Side-chain replacements in an antibody Fv modelled against a site-specific integrase

The target was a site-specific integrase from Eubacteriales, possibly a single domain of it, with the sequence: MQLLNEYIEYIKSIRKLTENTVSSYFIDIKKYLTYIENKSINLFESTENDIISYIIELEKNNVSTATISRSISSIKSFYEYLFLNRYIESNISKNIKKPKIEKKRNRYFKFKRNRGFTRFS

The starting Fv, numbered sequentially along each of its VH and VL chains, was: VH: QVQLVQSGAEVKKPGSSVKVSCKASGGSSNYPIGSWVRQAPGQGLEYLGYIVILYDITNYNEKFKGRVTITADKSTSTAYMELSSLRSEDTAVYYCARGLKDEETGIDSIDVWGQGTMVTVSS VL: DVVMTQSPLSLPVTLGQPASISCRSSQSVQFDEDNNLLNWFQQRPGQSPRRLIYKASTLDSGVPDRFSGSGSGTDFTLKISRVEAEDVGVYYCMQDYHFPWTFGQGTKLEIK

This is the structural model for those sequences.
């Protein structure tokens, strides 16, 4: 909690992010920190795979692509902060990519050219 | 301005240990990172490691193969570096250094250096 | 470890003339579009190092504006527009992006 409050002050006072963004980032990062705490993962020894596992958990719980994208943005911002303050030796979140925000895909598909477009599952 | 004052010169035998102190004074007592760097006679600078004092997070250069230990006492504003299993090639001036956060980016980097502590390792 | 290579290693300069020191890293030290984690230090004879520049181009407090830094990624330059007698010493670049943080070999600036 002390570290999360430190980070929130940083994005408010130095990065000067909007009140809405700050509130969203707080919520997203708190959920992530609760997740790794429940898995007995030390934040300062966390890995890229720990972040990926959290994102997979969000997908399994049918969290929207937009919410997942925002969570990735806030988590990357947080790990960047950890790196800038030398709490971690590298930014383990640097290569995490956001999903493309697209319309919900229909699980049914059209047949290809011979029978129309076919949706493959 | 913060000033860093280090303990005095030491002469050590191979196989022993040395502990160098670094006291911060004359400025903000809250400096987040204490770094240690050495310089062998007539040679360049070599980074040993650092401590993030508030969270007691340490990071060490693997070259020293677990021979270095960095600690801090927040109540006295003093950082320490201990180097064990001393060899003649450890003869060097040992510097402590402190970083300040950049107000724009929040990046913490080495800014202020102590006066140096000569450690001579001879049989 | 990231290797920092300085050029030249010895730099004799006439008083009042410009000086230029190159630093090249074996890996990029660019954090983002605007920030490179590259520092320049000056070590006068018999003294501790003193920071001149951080983030490749930001002049440290109390450093004369005849000093400047430039570059990005892997290639960096320290310039002194008019060398003064007090500028004699050894100049080091240092990267603080990839741990362990590493220094260049040093460039010895002398008045000829």
């Amino acid at each position: 909690m002390q570290l999360l409050n430190e980070y929130i002050e940083y994005i408010k006072s130095i990065r000067k992010l909007t009140e809405n963004t700050v509130s969203s980032y707080f919520i997203d990062i708190k959920k992530y920190l609760t997740y790794i705490e429940n898995k007995s993962i030390n934040l300062f020894e966390s890995t890229e795979n720990d972040i990926i596992s959290y994102i997979i958990e969000l997908e399994k719980n049918n969290v929207s692509t937009a919410t997942i994208s925002r969570s990735i943005s806030s988590i990357k911002s947080f790990y960047e902060y950890l790196f800038l303050n030398r709490y971690i030796e590298s930014n383990i979140s640097k290569n995490i990519k956001k999903p493309k925000i697209e319309k919900k895909r229909n699980r049914y598909f059209k047949f290809k050219r011979n029978r129309g477009f076919t949706r493959f599952s | 301005q913060v000033q860093l004052v280090q303990s005095g010169a030491e002469v050590k035998k191979p196989g022993s240990s040395v502990k160098v102190s670094c006291k911060a004074s004359g400025g903000s007592s809250n400096y987040p990172i204490g770094s240690w760097v050495r310089q062998a006679p007539g040679q360049g600078l070599e980074y040993l490691g650092y401590i993030v004092i508030l969270y007691d997070i340490t990071n060490y250069n693997e070259k020293f193969k677990g021979r270095v230990t960095i600690t801090a006492d927040k109540s006295t504003s003093t950082a320490y570096m201990e180097l064990s299993s001393l060899r003649s090639e450890d003869t060097a001036v040992y510097y402590c250094a402190r970083g300040l956060k950049d107000e724009e980016t929040g990046i913490d980097s080495i800014d202020v250096w102590g006066q140096g502590t000569m450690v001579t390792v001879s049989s | 470890d990231v290797v920092m290579t300085q050029s030249p290693l010895s730099l004799p300069v006439t008083l009042g003339q410009p000086a230029s020191i190159s630093c090249r890293s074996s890996q990029s030290v660019q954090f983002d579009e605007d920030n490179n984690l590259l520092n320049w230090f000056q070590q006068r004879p018999g003294q501790s190092p003193r920071r001149l520049i951080y983030k490749a181009s930001t002049l440290d407090s109390g450093v004369p504006d005849r000093f400047s830094g430039s570059g990005s990624g892997t290639d960096f330059t320290l310039k002194i527009s008019r060398v003064e007698a007090e500028d004699v010493g050894v100049y080091y670049c240092m990267q603080d992006y990839h741990f362990p943080w590493t220094f260049g070999q040093g460039t010895k600036l002398e008045i000829k």

All structures and effects reported here were predicted by a structural model and, though plausible, were not checked by experiment.

The first mutant carried VH Glu104Tyr in CDR-H3, where the glutamate had only grazed target Ile14. It ranked far lower than the starting design, which remained the template for further replacements. The model could not place the mutant reliably on the target. The bulky ring or the lost charge may have been responsible, but so marginal a contact did not explain the size of the effect.

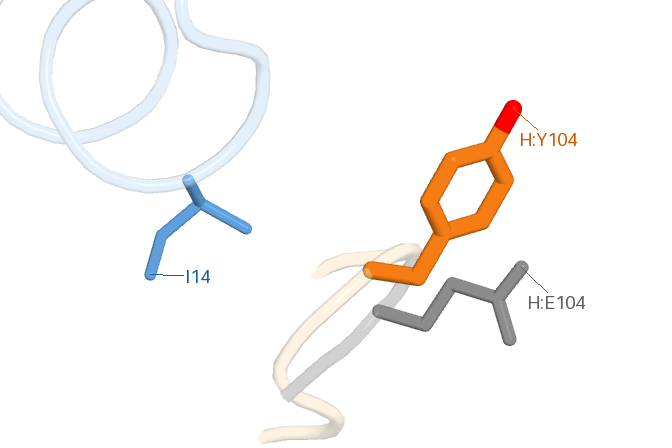
VH Glu104Tyr beside target Ile14, with the old side chain in gray, the new one in orange and the target in blue. Throughout, dashed lines are the polar contacts of just the one model drawn; the text counts only contacts that most of the models share.

In CDR-L3, VL Tyr97Arg replaced a tyrosine that lay against target Phe83 and hydrogen-bonded to target Lys94. The predicted effect was strongly negative, and no dependable binding arrangement emerged. Arginine probably gave up the aromatic packing while bringing a positive charge close to the lysine.

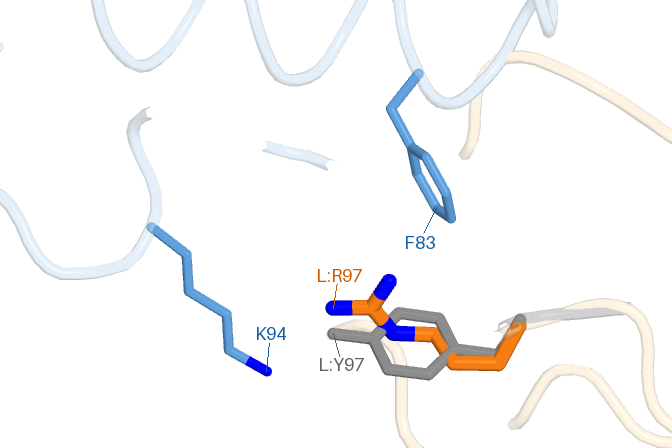
VL Tyr97Arg laid onto the template's pose, with target Phe83 and Lys94.

VH Leu54Lys altered a CDR-H2 leucine that made glancing contact with target Gln2 and Glu6. This mutant was expected to be a stronger binder and became the template. The lysine formed a salt bridge with target Glu6, and elsewhere VH Asp108 came to rest against target Arg86. In this background, a flexible, positively charged side chain seemed to make use of an acidic neighbour with which leucine could not pair.

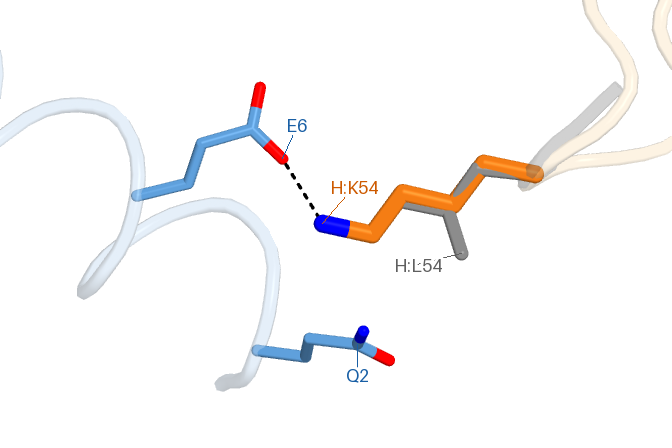
VH Leu54Lys with target Gln2 and Glu6, the previous binder laid onto the mutant's pose.

VH Gly99Tyr introduced a large side chain at a CDR-H3 position that had no consistent contact with the target. The mutant ranked higher, and the replacement was carried forward alongside VH Lys54. The tyrosine only brushed target Arg86, while VH Asp108 lost its packing against that residue. The ring may have filled spare space or made the loop less flexible, although the contacts alone did not account for the gain.

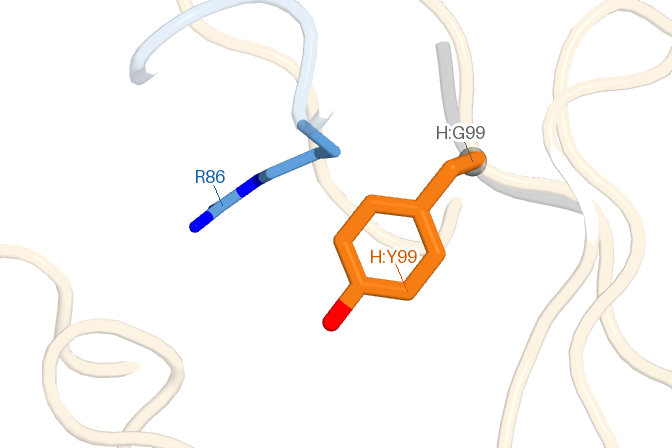
VH Gly99Tyr shown with target Arg86.

In the new template, VH Lys54 lay against target Gln2 as well as pairing with target Glu6, and VH Lys54Arg exchanged it for another basic residue. The replacement was predicted to diminish binding and was not kept. Arginine preserved both interactions, leaving the decline without an evident cause. A positive charge at this position was apparently not enough to secure an advantage.

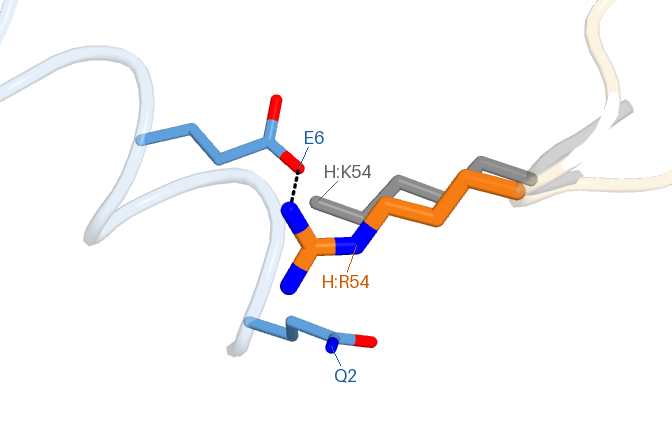
VH Lys54Arg next to target Gln2 and Glu6.

VL Leu37Glu put an acid in place of a CDR-L1 leucine that rested on target Phe83. By the model, this mutant was far less likely to bind, and the template kept its leucine. The Fv adopted a different pose, in which the glutamate hydrogen-bonded to target Asn61 and pressed against the similarly charged target Glu57. A carboxylate was probably poorly tolerated beside the nonpolar ring of target Phe83, which would have disfavoured the original arrangement.

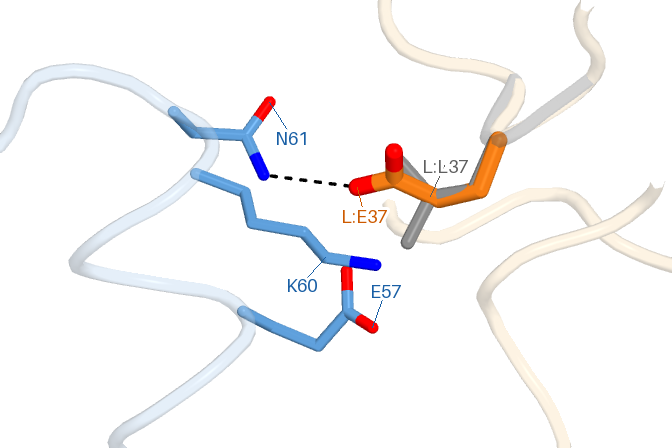
VL Leu37Glu with target Glu57, Lys60 and Asn61, the previous binder laid onto the mutant's pose.

The charge of a CDR-H3 residue was reversed in VH Lys101Glu, where the lysine had donated a hydrogen bond to target Asn85. The mutant ranked far below the template, and its position on the target was uncertain. A glutamate side chain could not act as the same donor, and its charge may also have unsettled a loop already rich in acidic residues.

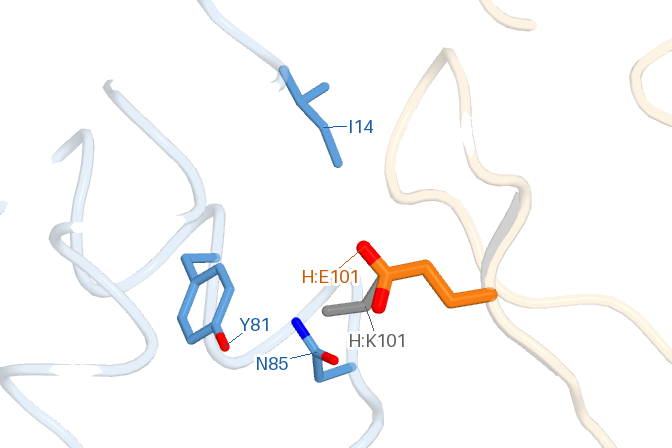
VH Lys101Glu laid onto the template's pose, with target Ile14, Tyr81 and Asn85.

VH Ile57Phe enlarged a CDR-H2 side chain that nestled against target Phe44 and Tyr87. A much weaker binder was predicted. The phenylalanine still touched both aromatic residues, so the loss could not be traced to a missing partner. Its larger, flat ring may have fitted poorly in a space that accommodated the branched isoleucine.

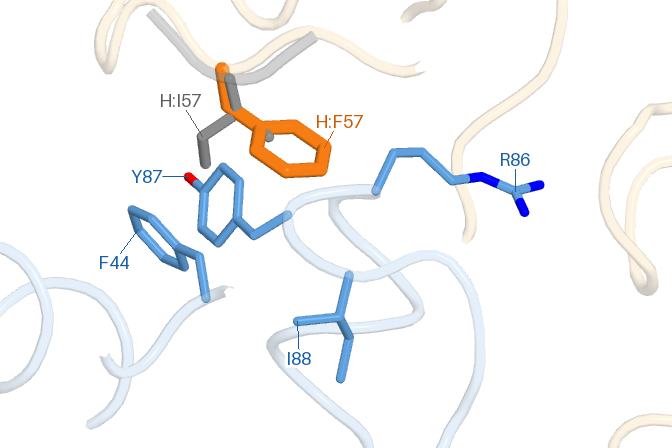
VH Ile57Phe among target Phe44, Arg86, Tyr87 and Ile88.

VH Ile57Val shortened the same isoleucine, in contact with target Phe44 and Tyr87, by one carbon. The predicted effect was negative, though less so than that of phenylalanine, and isoleucine was retained. Valine reached target Phe44 but no longer Tyr87, and new packing of VH Val52 against target Arg86 evidently did not compensate. Together, the two mutants suggested that this site selected for size and shape as well as hydrophobicity.

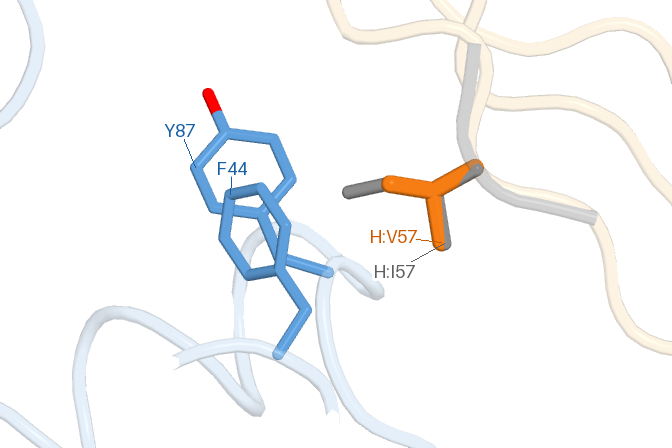
VH Ile57Val with target Phe44 and Tyr87.

Nearby, VH Tyr55Leu replaced a tyrosine that packed against target Leu3, Glu6, Phe44 and Tyr87 and also hydrogen-bonded to Glu6. This change was predicted to diminish binding greatly. Leucine kept only the contact with target Tyr87, although VH Tyr99 settled more closely on target Arg86. The shorter side chain presumably could not span the patch, and it had no hydroxyl to offer the glutamate.

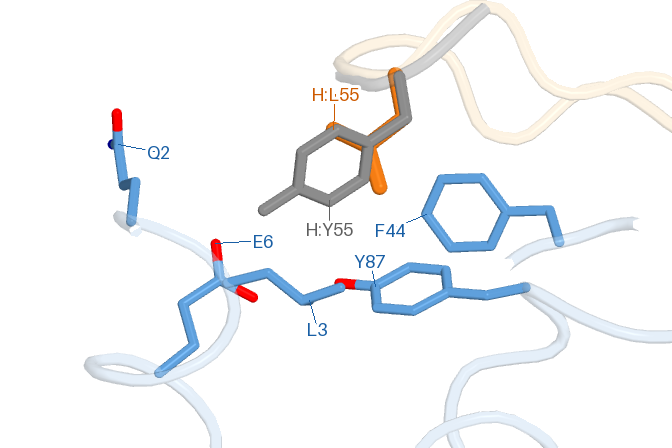
VH Tyr55Leu with target Gln2, Leu3, Glu6, Phe44 and Tyr87.

VH Tyr55Ser kept a hydroxyl at this position but removed the ring that had covered the same target residues. The mutant was far less likely to bind, according to the model, which found no convincing placement for it. Serine was probably too short either to reach target Glu6 or to cover the hydrophobic surface. The tyrosine, which combined reach, packing and hydrogen bonding, stayed in the template.

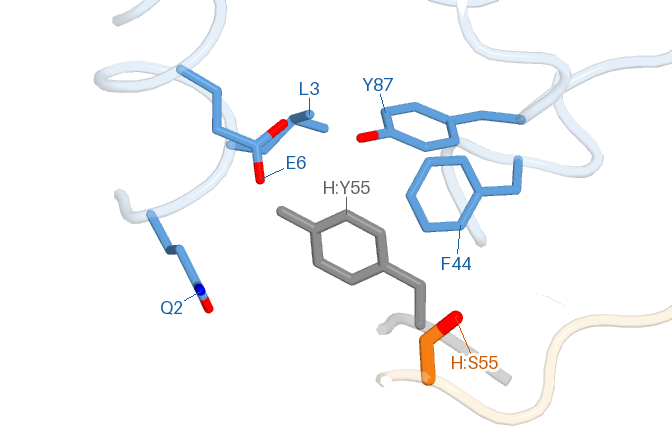
VH Tyr55Ser laid onto the template's pose, with target Gln2, Leu3, Glu6, Phe44 and Tyr87.

VL Trp101Tyr exchanged one aromatic residue for another in CDR-L3, where the tryptophan had lain against target Arg86. The replacement was predicted to boost binding and was taken into the template. Tyrosine maintained the packing and added a hydrogen bond to the arginine. VH Tyr99 and VH Asp108 now also packed against target Arg86, and the aspartate formed a salt bridge with it. At the same time, the main-chain hydrogen bond between VH Asp108 and target Leu84 disappeared, as did the contact of VL Leu37 with target Phe83. The smaller, hydroxyl-bearing ring probably let both chains close more snugly around the arginine, outweighing these losses.

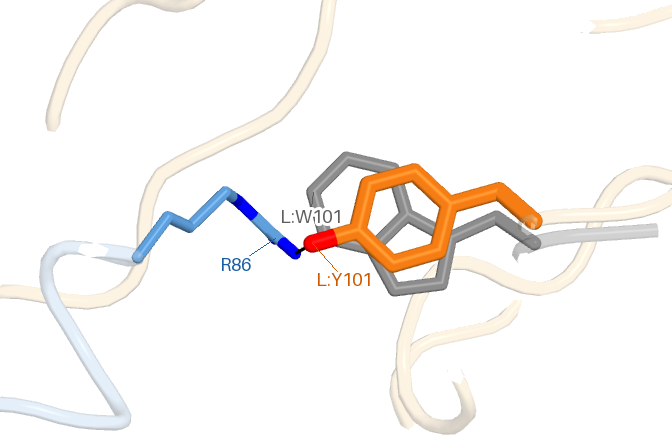
VL Trp101Tyr beside target Arg86.

In CDR-L1, VL Gln30Leu changed a glutamine that made no lasting contact with the target. The predicted effect was essentially neutral, and the template was left as it was. Leucine did not engage the target either, which suggested that the side chain lay too far from the interface for this change in polarity to matter.

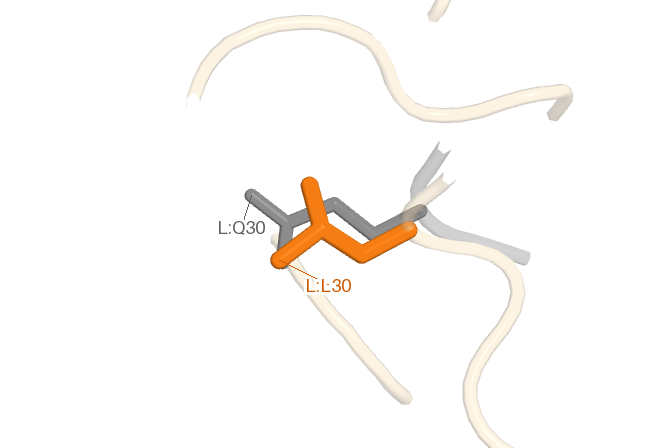
VL Gln30Leu, with no target residue near enough to be drawn.

VH Ile33Asn placed a polar amide in CDR-H1, where isoleucine had flanked target Arg86. This mutant ranked lower and was set aside. The asparagine lost that packing and merely skimmed target Asn85, while VH Val52 gained contact with the arginine. Isoleucine had likely provided a nonpolar wall for the long arginine side chain that asparagine could not reproduce.

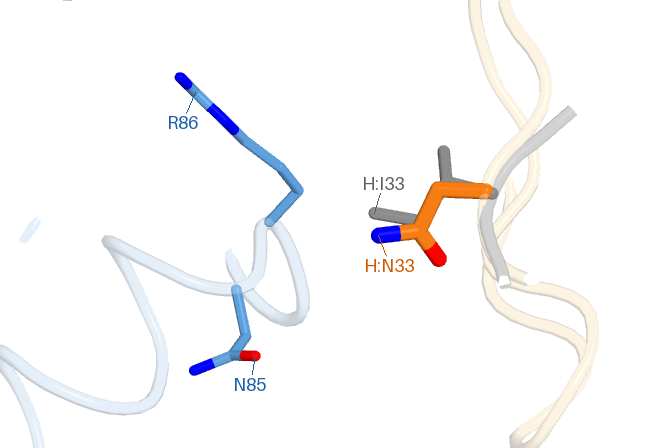
VH Ile33Asn with target Asn85 and Arg86.

VH Lys54Leu restored the original leucine in place of the lysine that formed a salt bridge with target Glu6. The mutant was expected to bind about as well as the template, which therefore kept its lysine. Leucine made only faint contact with target Glu6, so the salt bridge appeared dispensable here, despite the earlier gain from lysine. The closer fit around target Arg86 may have reduced its importance, but the contacts did not establish this.

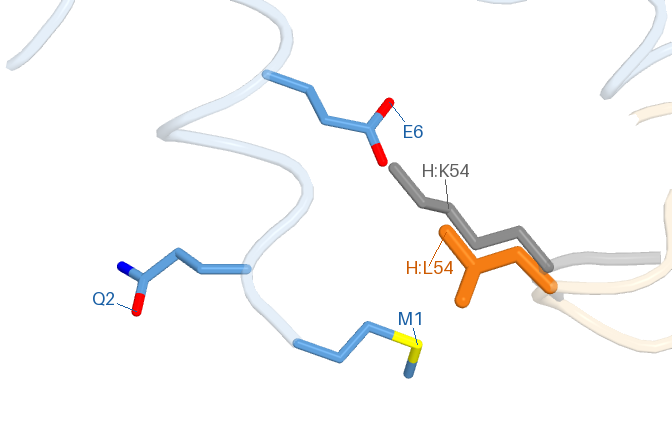
VH Lys54Leu with target Met1, Gln2 and Glu6.

The best design overall combined VH Leu54Lys/Gly99Tyr with VL Trp101Tyr. It ranked far higher than the starting Fv, and its interface was predicted with confidence. Its sequence was: VH: QVQLVQSGAEVKKPGSSVKVSCKASGGSSNYPIGSWVRQAPGQGLEYLGYIVIKYDITNYNEKFKGRVTITADKSTSTAYMELSSLRSEDTAVYYCARYLKDEETGIDSIDVWGQGTMVTVSS VL: DVVMTQSPLSLPVTLGQPASISCRSSQSVQFDEDNNLLNWFQQRPGQSPRRLIYKASTLDSGVPDRFSGSGSGTDFTLKISRVEAEDVGVYYCMQDYHFPYTFGQGTKLEIK

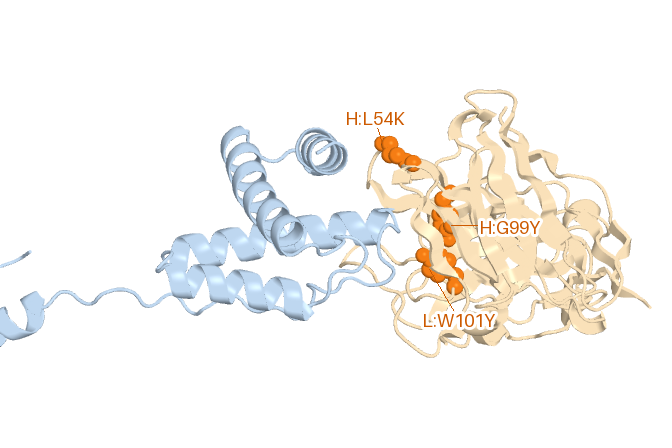
The whole final complex, with the target in pale blue, the Fv in pale orange and the side chains that differ from the start as orange spheres.

Taken together, the predictions favoured a binder that enclosed target Arg86 with nonpolar, aromatic and acidic side chains. VH Ile33, VH Tyr50, VH Tyr99 and VL Tyr101 lined the arginine, with tyrosine preferred to glycine at VH 99 and to tryptophan at VL 101, while VH Asp108 and VL Asp96 paired with its charge. The hydrophobic patch around target Phe44 and Tyr87 was best served by isoleucine at VH 57 and by tyrosine at VH 55, which also hydrogen-bonded to target Glu6. Target Phe83 was met by the aromatic rings of VL Phe31 and VL Tyr97, and target Asn85 by a hydrogen-bond donor, VH Lys101. The roles of VH Tyr50, VH Asp108, VL Phe31 and VL Asp96 rested on modelled contacts alone, since these residues were never varied.

The model tolerated either lysine or leucine at VH 54 in the final background, and either glutamine or leucine at VL 30. It disfavoured charged replacements beside target Phe83, an acid at VH 101, asparagine at VH 33, loss of the ring at VH 55, and both a larger and a smaller side chain at VH 57. For less evident reasons, the predictions also argued against arginine at VH 54 and tyrosine at VH 104.